# Side-chain replacements in a minibinder against an integron-associated effector binding protein

The surface covered by the binder consists of several β-strands and their adjoining loops, where aromatic and aliphatic side chains lie among acidic and basic ones. It belongs to an integron-associated effector binding protein domain-containing protein from Bacillales. The binder is a helical miniprotein of 91 residues.

Target sequence: MKVREESLILQNVITVEEIIQHEEWFKPVLGLQRNLVNEDIYYTSPVVFKIEEIDNEPNFGKYTYYIGLNTPVELAEDAGFEQQDVVQIGPAIWVRCAEIDELDEAYELLENYAKERGWELEPAFYHVTFDLFDDVIMDVYAVVKGADIESWS

Starting binder sequence: SYLIDELLRWLRGQQNIKLDRVEEAVRIFIPKTEKKLEEAKRRGASKARIEELETFLKILRFFLILRAKYGSSQDIYEALEEDLADYVANH

Co-folded model of the target and the binder:
């Protein structure tokens, strides 16, 4: 795995937060895709998610899911979804996981890469999922605190 | 055609991501799929499963041919719609 320095920017983003078991990370994605897609409104990004720890609940995490759409939409207030014109994940460093079992190695590599450079990372990692047929690749992003996105190319 | 339609939907869902990043993902999916195909042959998987994996590999490889030719995801998407069936049949 090779660390790269690049931010990710998503437009017309729907977000949802869920508290779920780690093994069930894919379930909110399936629900979101079923509820929002039609011929005039469709997804324009892979699903991105971040995971935040919950005290004393090692089998669960707070998952935030991000999906870009082709156009702004109106959401029901009680649906638990939020909409943002732009989501910026950056300035960031990232690595590609060809297999899901590489995630722990990816987290360590990103932390070590930042430590070697005197950088501090925001505590949550973002996961960009490339899900094609019965296979998945994940790009793991870590945001560098205090850096200006305009200084990264 | 089912596999063609699935790849086209997948590409449409990557429009917010740089095309180079999509290409790099396809370059990883190819050897992963080659490995699955070799294992399926070794285990004696069904003819249909083997043909599915072979067809999927052809589609991924054709994407790379088109990527070398075109600079936008829309142009690649249109070329896949027009030419992929002939490519799969002849390769």
């Amino acid at each position: 795995m090779k660390v790269r320095e690049e931010s990710l920017i998503l437009q017309n983003v729907i977000t949802v937060e869920e508290i779920i078991q780690h093994e069930e990370w894919f379930k909110p994605v399936l629900g979101l895709q079923r509820n929002l897609v039609n011929e005039d409104i469709y997804y324009t990004s892979p699903v991105v998610f971040k995971i935040e720890e919950i005290d004393n609940e090692p089998n669960f995490g707070k998952y935030t899911y991000y999906i870009g759409l082709n156009t702004p939409v109106e959401l029901a207030e009680d649906a638990g979804f939020e909409q943002q014109d732009v989501v910026q994940i950056g300035p960031a460093i990232w690595v590609r996981c060809a297999e899901i079992d590489e995630l722990d190695e990816a987290y360590e590599l990103l932390e070590n890469y930042a430590k070697e450079r005197g950088w501090e990372l925001e505590p949550a990692f973002y996961h960009v999922t490339f899900d094609l047929f019965d296979d998945v690749i994940m790009d793991v992003y870590a945001v560098v605190k205090g850096a200006d996105i305009e200084s990264w190319s | 055609s089912y596999l063609i339609d699935e790849l086209l939907r997948w590409l449409r869902g990557q429009q917010n991501i740089k095309l180079d990043r999509v290409e790099e993902a396809v370059r990883i999916f190819i050897p992963k799929t080659e490995k699955k195909l070799e294992e399926a042959k070794r285990r004696g998987a069904s003819k249909a499963r083997i043909e599915e994996l072979e067809t999927f590999l052809k589609i991924l490889r054709f994407f790379l041919i088109l990527r070398a030719k075109y600079g936008s995801s829309q142009d690649i998407y249109e070329a896949l719609e027009e030419d992929l069936a002939d490519y799969v049949a002849n390769h």

In the starting complex, binder helices 1, 2 and 3 meet the target segment from F130 to I137, and the loop after helix 1 runs along target T44, S45 and P46. Each trial is compared with the parent sequence, meaning the best design up to that point. All structures and binding effects here are computed rather than measured, and may be mistaken.

1. R21I, in helix 2, leaves predicted binding about the same. The arginine forms a salt bridge with target D139 and a hydrogen bond with Y141, but lies near the positive charge of R96. Isoleucine keeps the contact with target W94, touches F130 and makes a backbone hydrogen bond with R96. The lost polar contacts may be offset by this packing and by relief from repulsion. The parent sequence is retained.

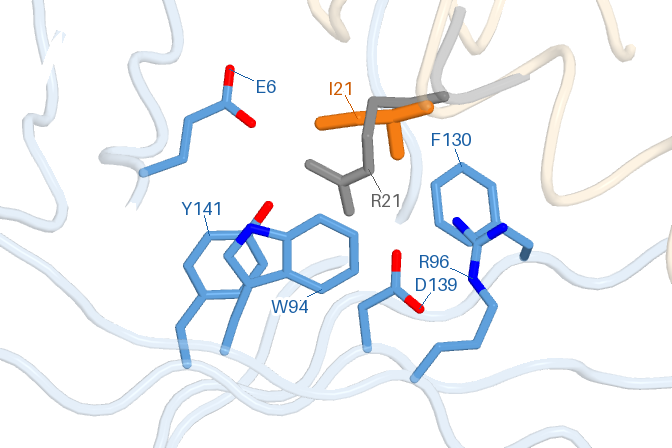
R21I near target W94, R96, F130, D139 and Y141, with the old side chain in gray, the new one in orange and target residues in blue. In every panel, a dashed line is a polar contact in that particular model; the text counts only contacts that most of the models share.

2. The predicted effect of K32R, also in helix 2, is neutral. Arginine preserves the salt bridges to target E99 and D135 and the hydrogen bond to the A98 backbone, while losing the bond to the V136 backbone and the packing against D135. Either cation appears to suit this acidic patch, and lysine stays.

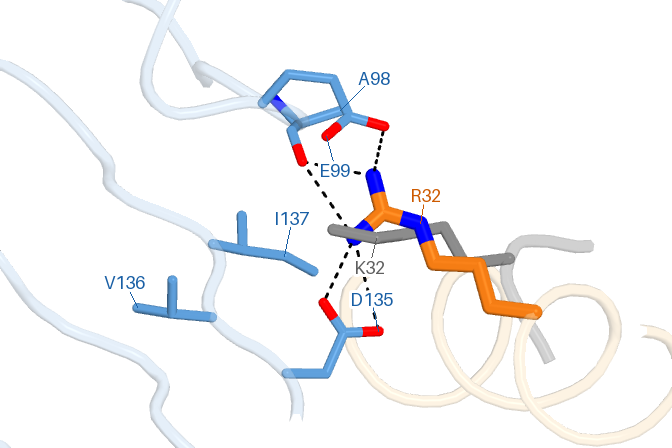
K32R beside target A98, E99, D135 and V136.

3. With E6S in helix 1, computed binding hardly moves. The binder's glutamate rests against target F133, whereas the shorter serine makes no lasting contact with the target. That packing seems to contribute little, and the replacement is not kept.

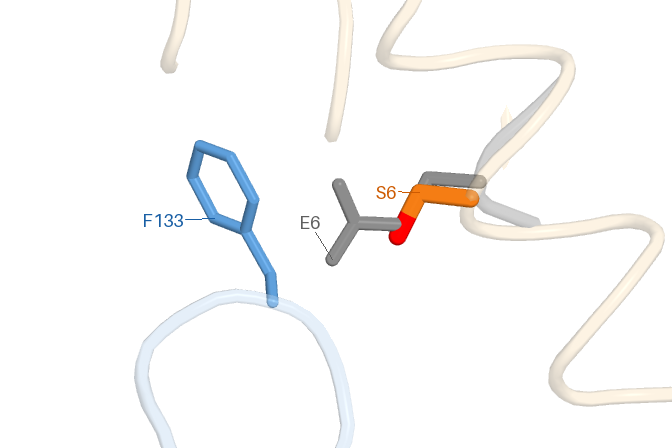
Binder replacement E6S and target F133.

4. K32D is predicted to bind worse. The lysine's salt bridges and hydrogen bonds disappear, and a carboxylate now sits close to target D135. Exchanging attraction for repulsion is the likely cause, and the parent sequence stands.

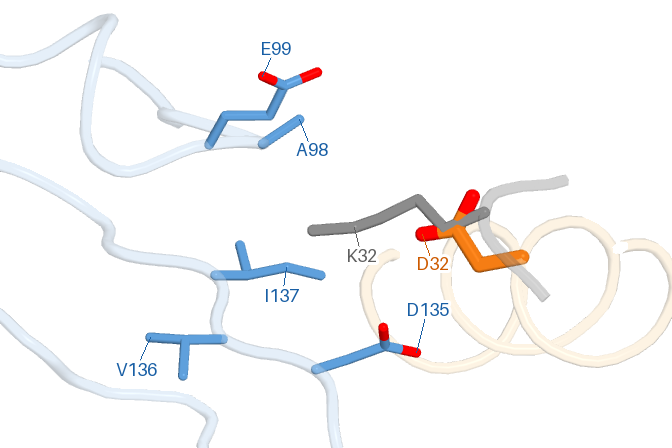
K32D with target A98, E99, D135 and V136.

5. W10V and N16T together make no appreciable difference to predicted binding. In helix 1, valine still touches target L132 but loses the tryptophan's contact with F130 and its hydrogen bond to the D131 backbone. In the binder loop, threonine preserves the main-chain pairing with target T44, and binder Q14 gains a contact with target P46. The pair is tolerated, though the separate effects are unresolved, and neither replacement is carried forward.

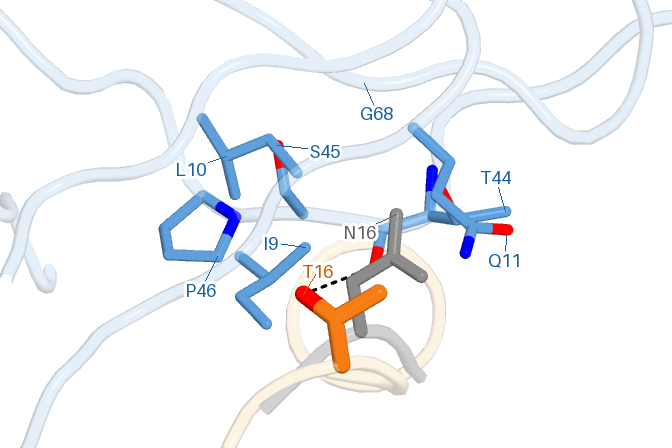
N16T beside target T44, S45 and P46.

6. F29L, in helix 2, is predicted to impair binding. The phenylalanine ring lies against target F130, L132, D135, V136 and I137, of which leucine reaches only D135 and I137. Hydrophobicity alone is apparently insufficient here, and a broad ring probably fills the site more completely. F29 is retained.

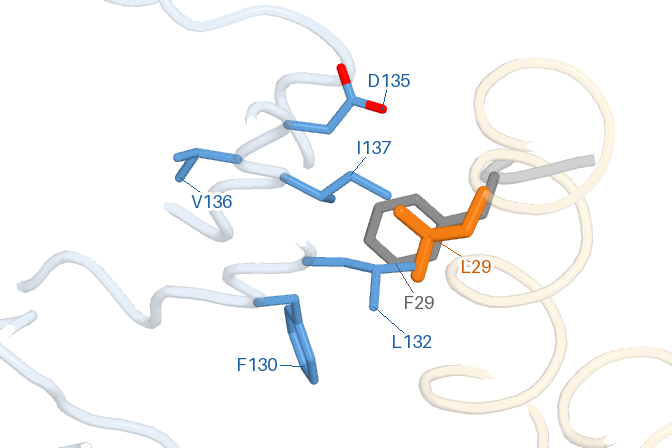
F29L among target F130, L132, D135, V136 and I137.

7. L3M is predicted to bind about as well as the parent sequence. Leucine, near the start of helix 1, touches target F133, while the more flexible methionine finds no stable partner. The contact may be dispensable, or balanced by changes elsewhere, such as a new salt bridge from binder E24 to target R96. Leucine stays.

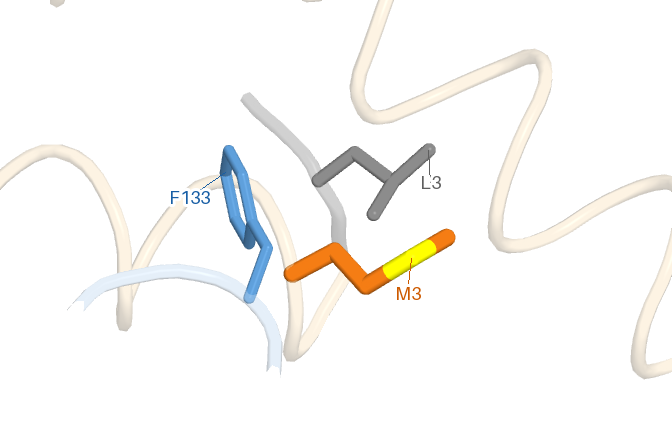
L3M and target F133.

8. Computed binding is essentially unchanged by N16Y. Tyrosine leans on target T44 but gives up the asparagine's hydrogen bonds to that residue and its contact with S45, while binder Q14 picks up target P46. This loop position seems not to depend on the amide and has room for a ring. The replacement is set aside.

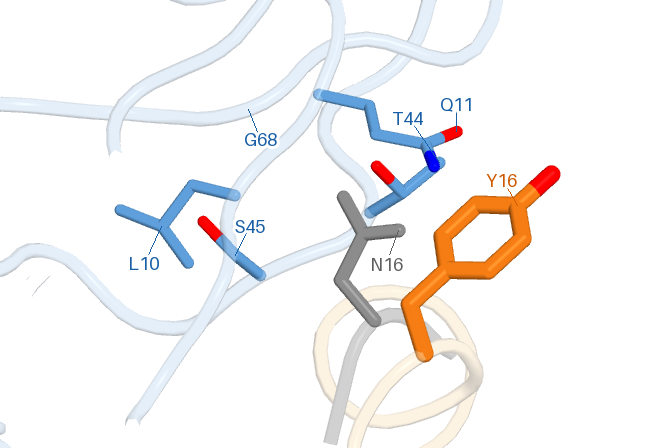
N16Y near target Q11, T44 and S45.

9. K32W has a neutral predicted effect. The lysine's salt bridges and hydrogen bonds give way to packing of the indole against target A98, D135 and I137, which plausibly compensates. A positive charge therefore appears optional, and K32D probably suffers because it adds repulsion with nothing in return. The parent sequence is unchanged.

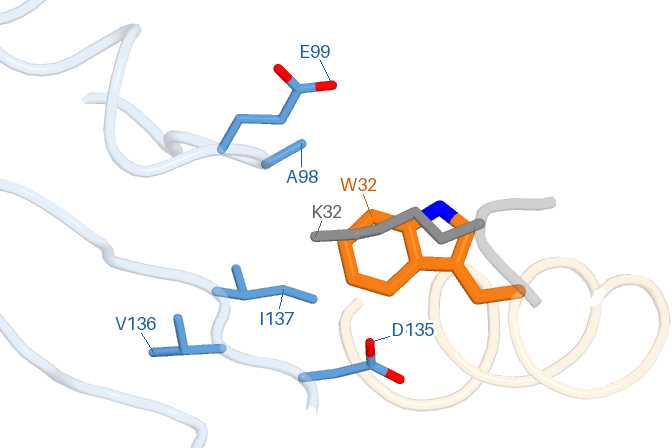
K32W with target A98, E99, D135 and I137.

10. F56R, in helix 3, is predicted to bind far better. Phenylalanine offers only packing, against target L132 and F133. Arginine gives up L132 but still lies along F133, and it adds a hydrogen bond to the F133 backbone and a salt bridge with D134. Binder E6 also gains a hydrogen bond to the target F133 backbone. A long aliphatic stem with a charged tip seems well matched to a loop that presents an aromatic and an acidic residue side by side. F56R enters the parent sequence.

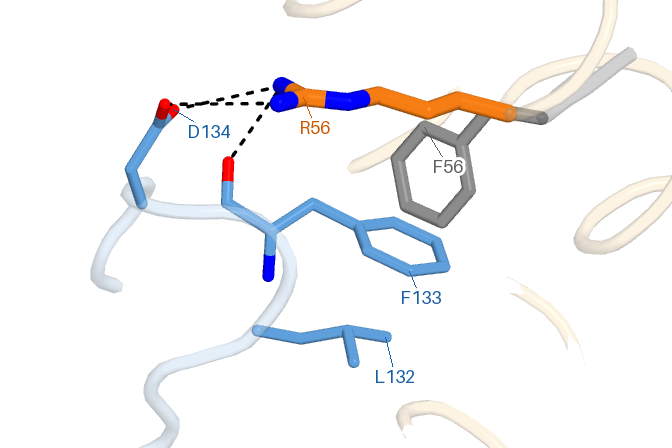
F56R beside target L132, F133 and D134.

11. R12Y, in helix 1, neither raises nor lowers computed binding appreciably. In the parent sequence, R12 touches target Y42 and forms a salt bridge with E39. Tyrosine keeps only the Y42 contact, which suggests that the ion pair adds little. Arginine is retained.

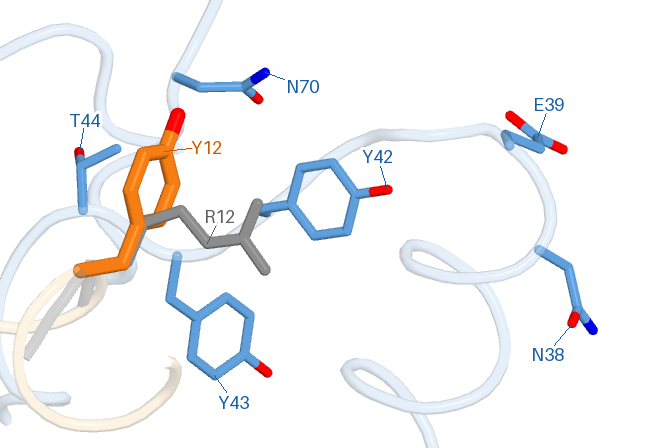
R12Y near target E39 and Y42.

12. For K36Y, in helix 2, the predicted effect is negligible. Salt bridges to target D134 and D135 are exchanged for a hydrogen bond and packing with D135. The two ways of engaging the acidic residues appear comparable, and lysine stays.

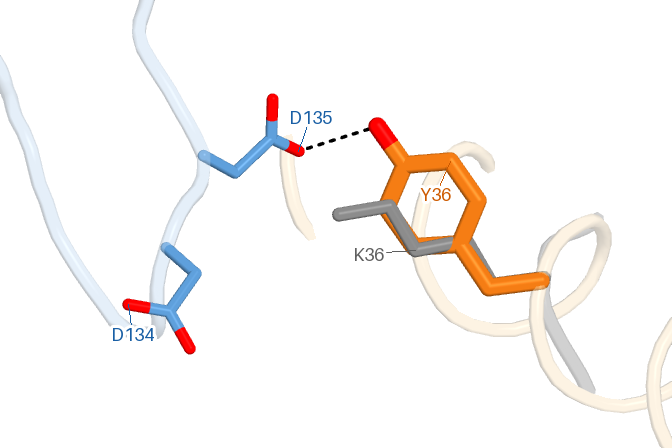
K36Y with target D134 and D135.

13. Computed binding goes down with I17T. From the binder loop, isoleucine spans target P46 and F130, while the smaller, more polar threonine reaches only F130. Among other shifts, binder W10 loses its own contact with target F130. A nonpolar side chain at position 17 probably helps hold this hydrophobic cluster together, and the replacement is rejected.

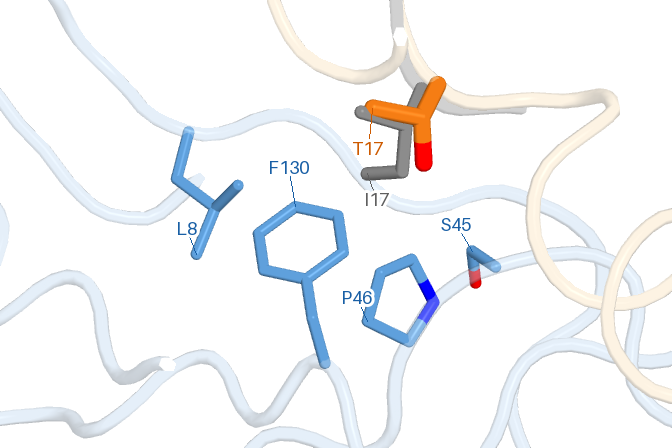
I17T near target S45, P46 and F130.

14. S73L, in helix 4, is predicted to improve binding. Neither serine nor leucine makes a persistent contact with the target, so the interface does not explain the result. Leucine's greater helix propensity might steady the binder's fold, but this is conjecture. S73L joins F56R in the parent sequence.

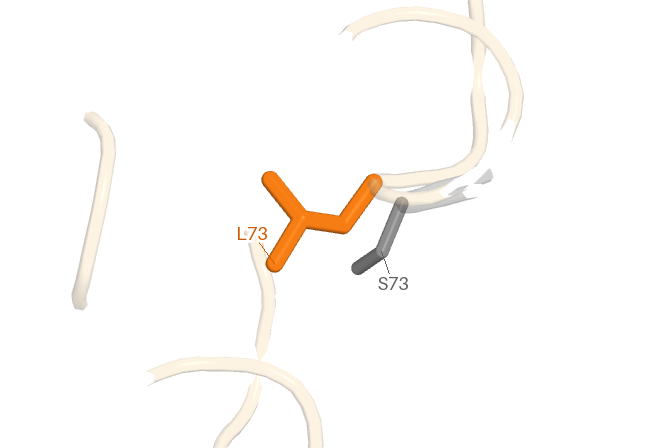
S73L, with no target residue near enough to be drawn.

15. The predicted effect of L7D, in helix 1, is strongly negative. Leucine only grazes target L132 and F133, and aspartate still touches F133, but its neighbours are disturbed. Binder L3 loses its packing against target F133, binder E6 its hydrogen bond to that residue's backbone, and binder W10 its contact with target F130. A charge in these nonpolar surroundings is probably costly to desolvate and may unsettle the helix. L7 is retained.

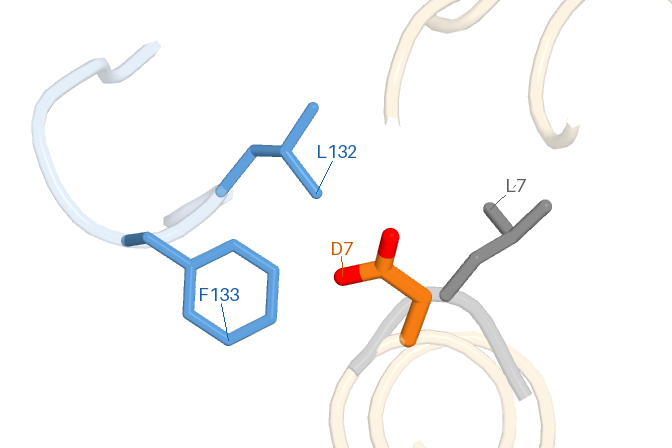
L7D beside target L132 and F133.

16. With N16A and R21D together, computed binding goes up. Alanine keeps the main-chain pairing with target T44, loses the asparagine's other contacts there and touches S45. Aspartate gives up the arginine's bonds to target D139 and Y141, but removes the like-charge approach to R96 and forms a salt bridge with R4, although it now lies near the negative charge of target E6. The altered charge pattern may help, but neither replacement is tested alone, so the gain belongs to the pair. Both are kept.

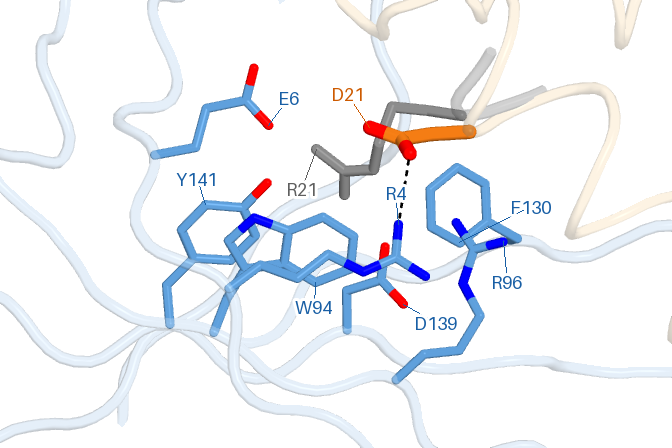
R21D among target R4, E6, W94, R96, D139 and Y141.

The best design overall carries N16A, R21D, F56R and S73L. It is predicted to bind far better than the starting sequence, and its interface is modelled with confidence.

Final binder sequence: SYLIDELLRWLRGQQAIKLDDVEEAVRIFIPKTEKKLEEAKRRGASKARIEELETRLKILRFFLILRAKYGSLQDIYEALEEDLADYVANH

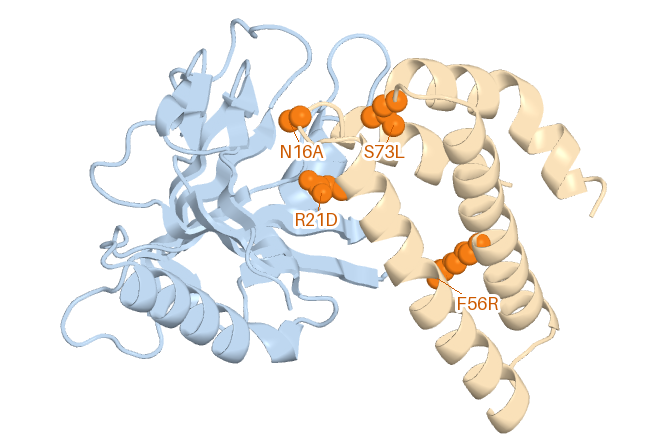
The final complex, with the target in pale blue, the binder in pale orange and the side chains that differ from the start as orange spheres.

Taken together, the predictions favor a binder that covers the target's nonpolar patch at P46, F130, L132 and I137 and complements the acidic residues beside it. On the binder, this means an aromatic ring at position 29, aliphatic side chains at 7 and 17, and arginine at 56 to engage both F133 and D134 of the target. Binder positions 32 and 36 can meet the acidic edge with either a cation or an aromatic side chain that packs against it, while the binder loop pairs through its backbone with target T44 and S45. The predictions also favor alanine at binder position 16 combined with aspartate at 21, and leucine at 73, away from the interface. Positions 3, 6 and 12 are indifferent to the replacements tried. The changes to avoid, on the computed evidence, are a negative charge at binder position 32 or especially 7, a small polar residue at 17, and loss of the ring at 29.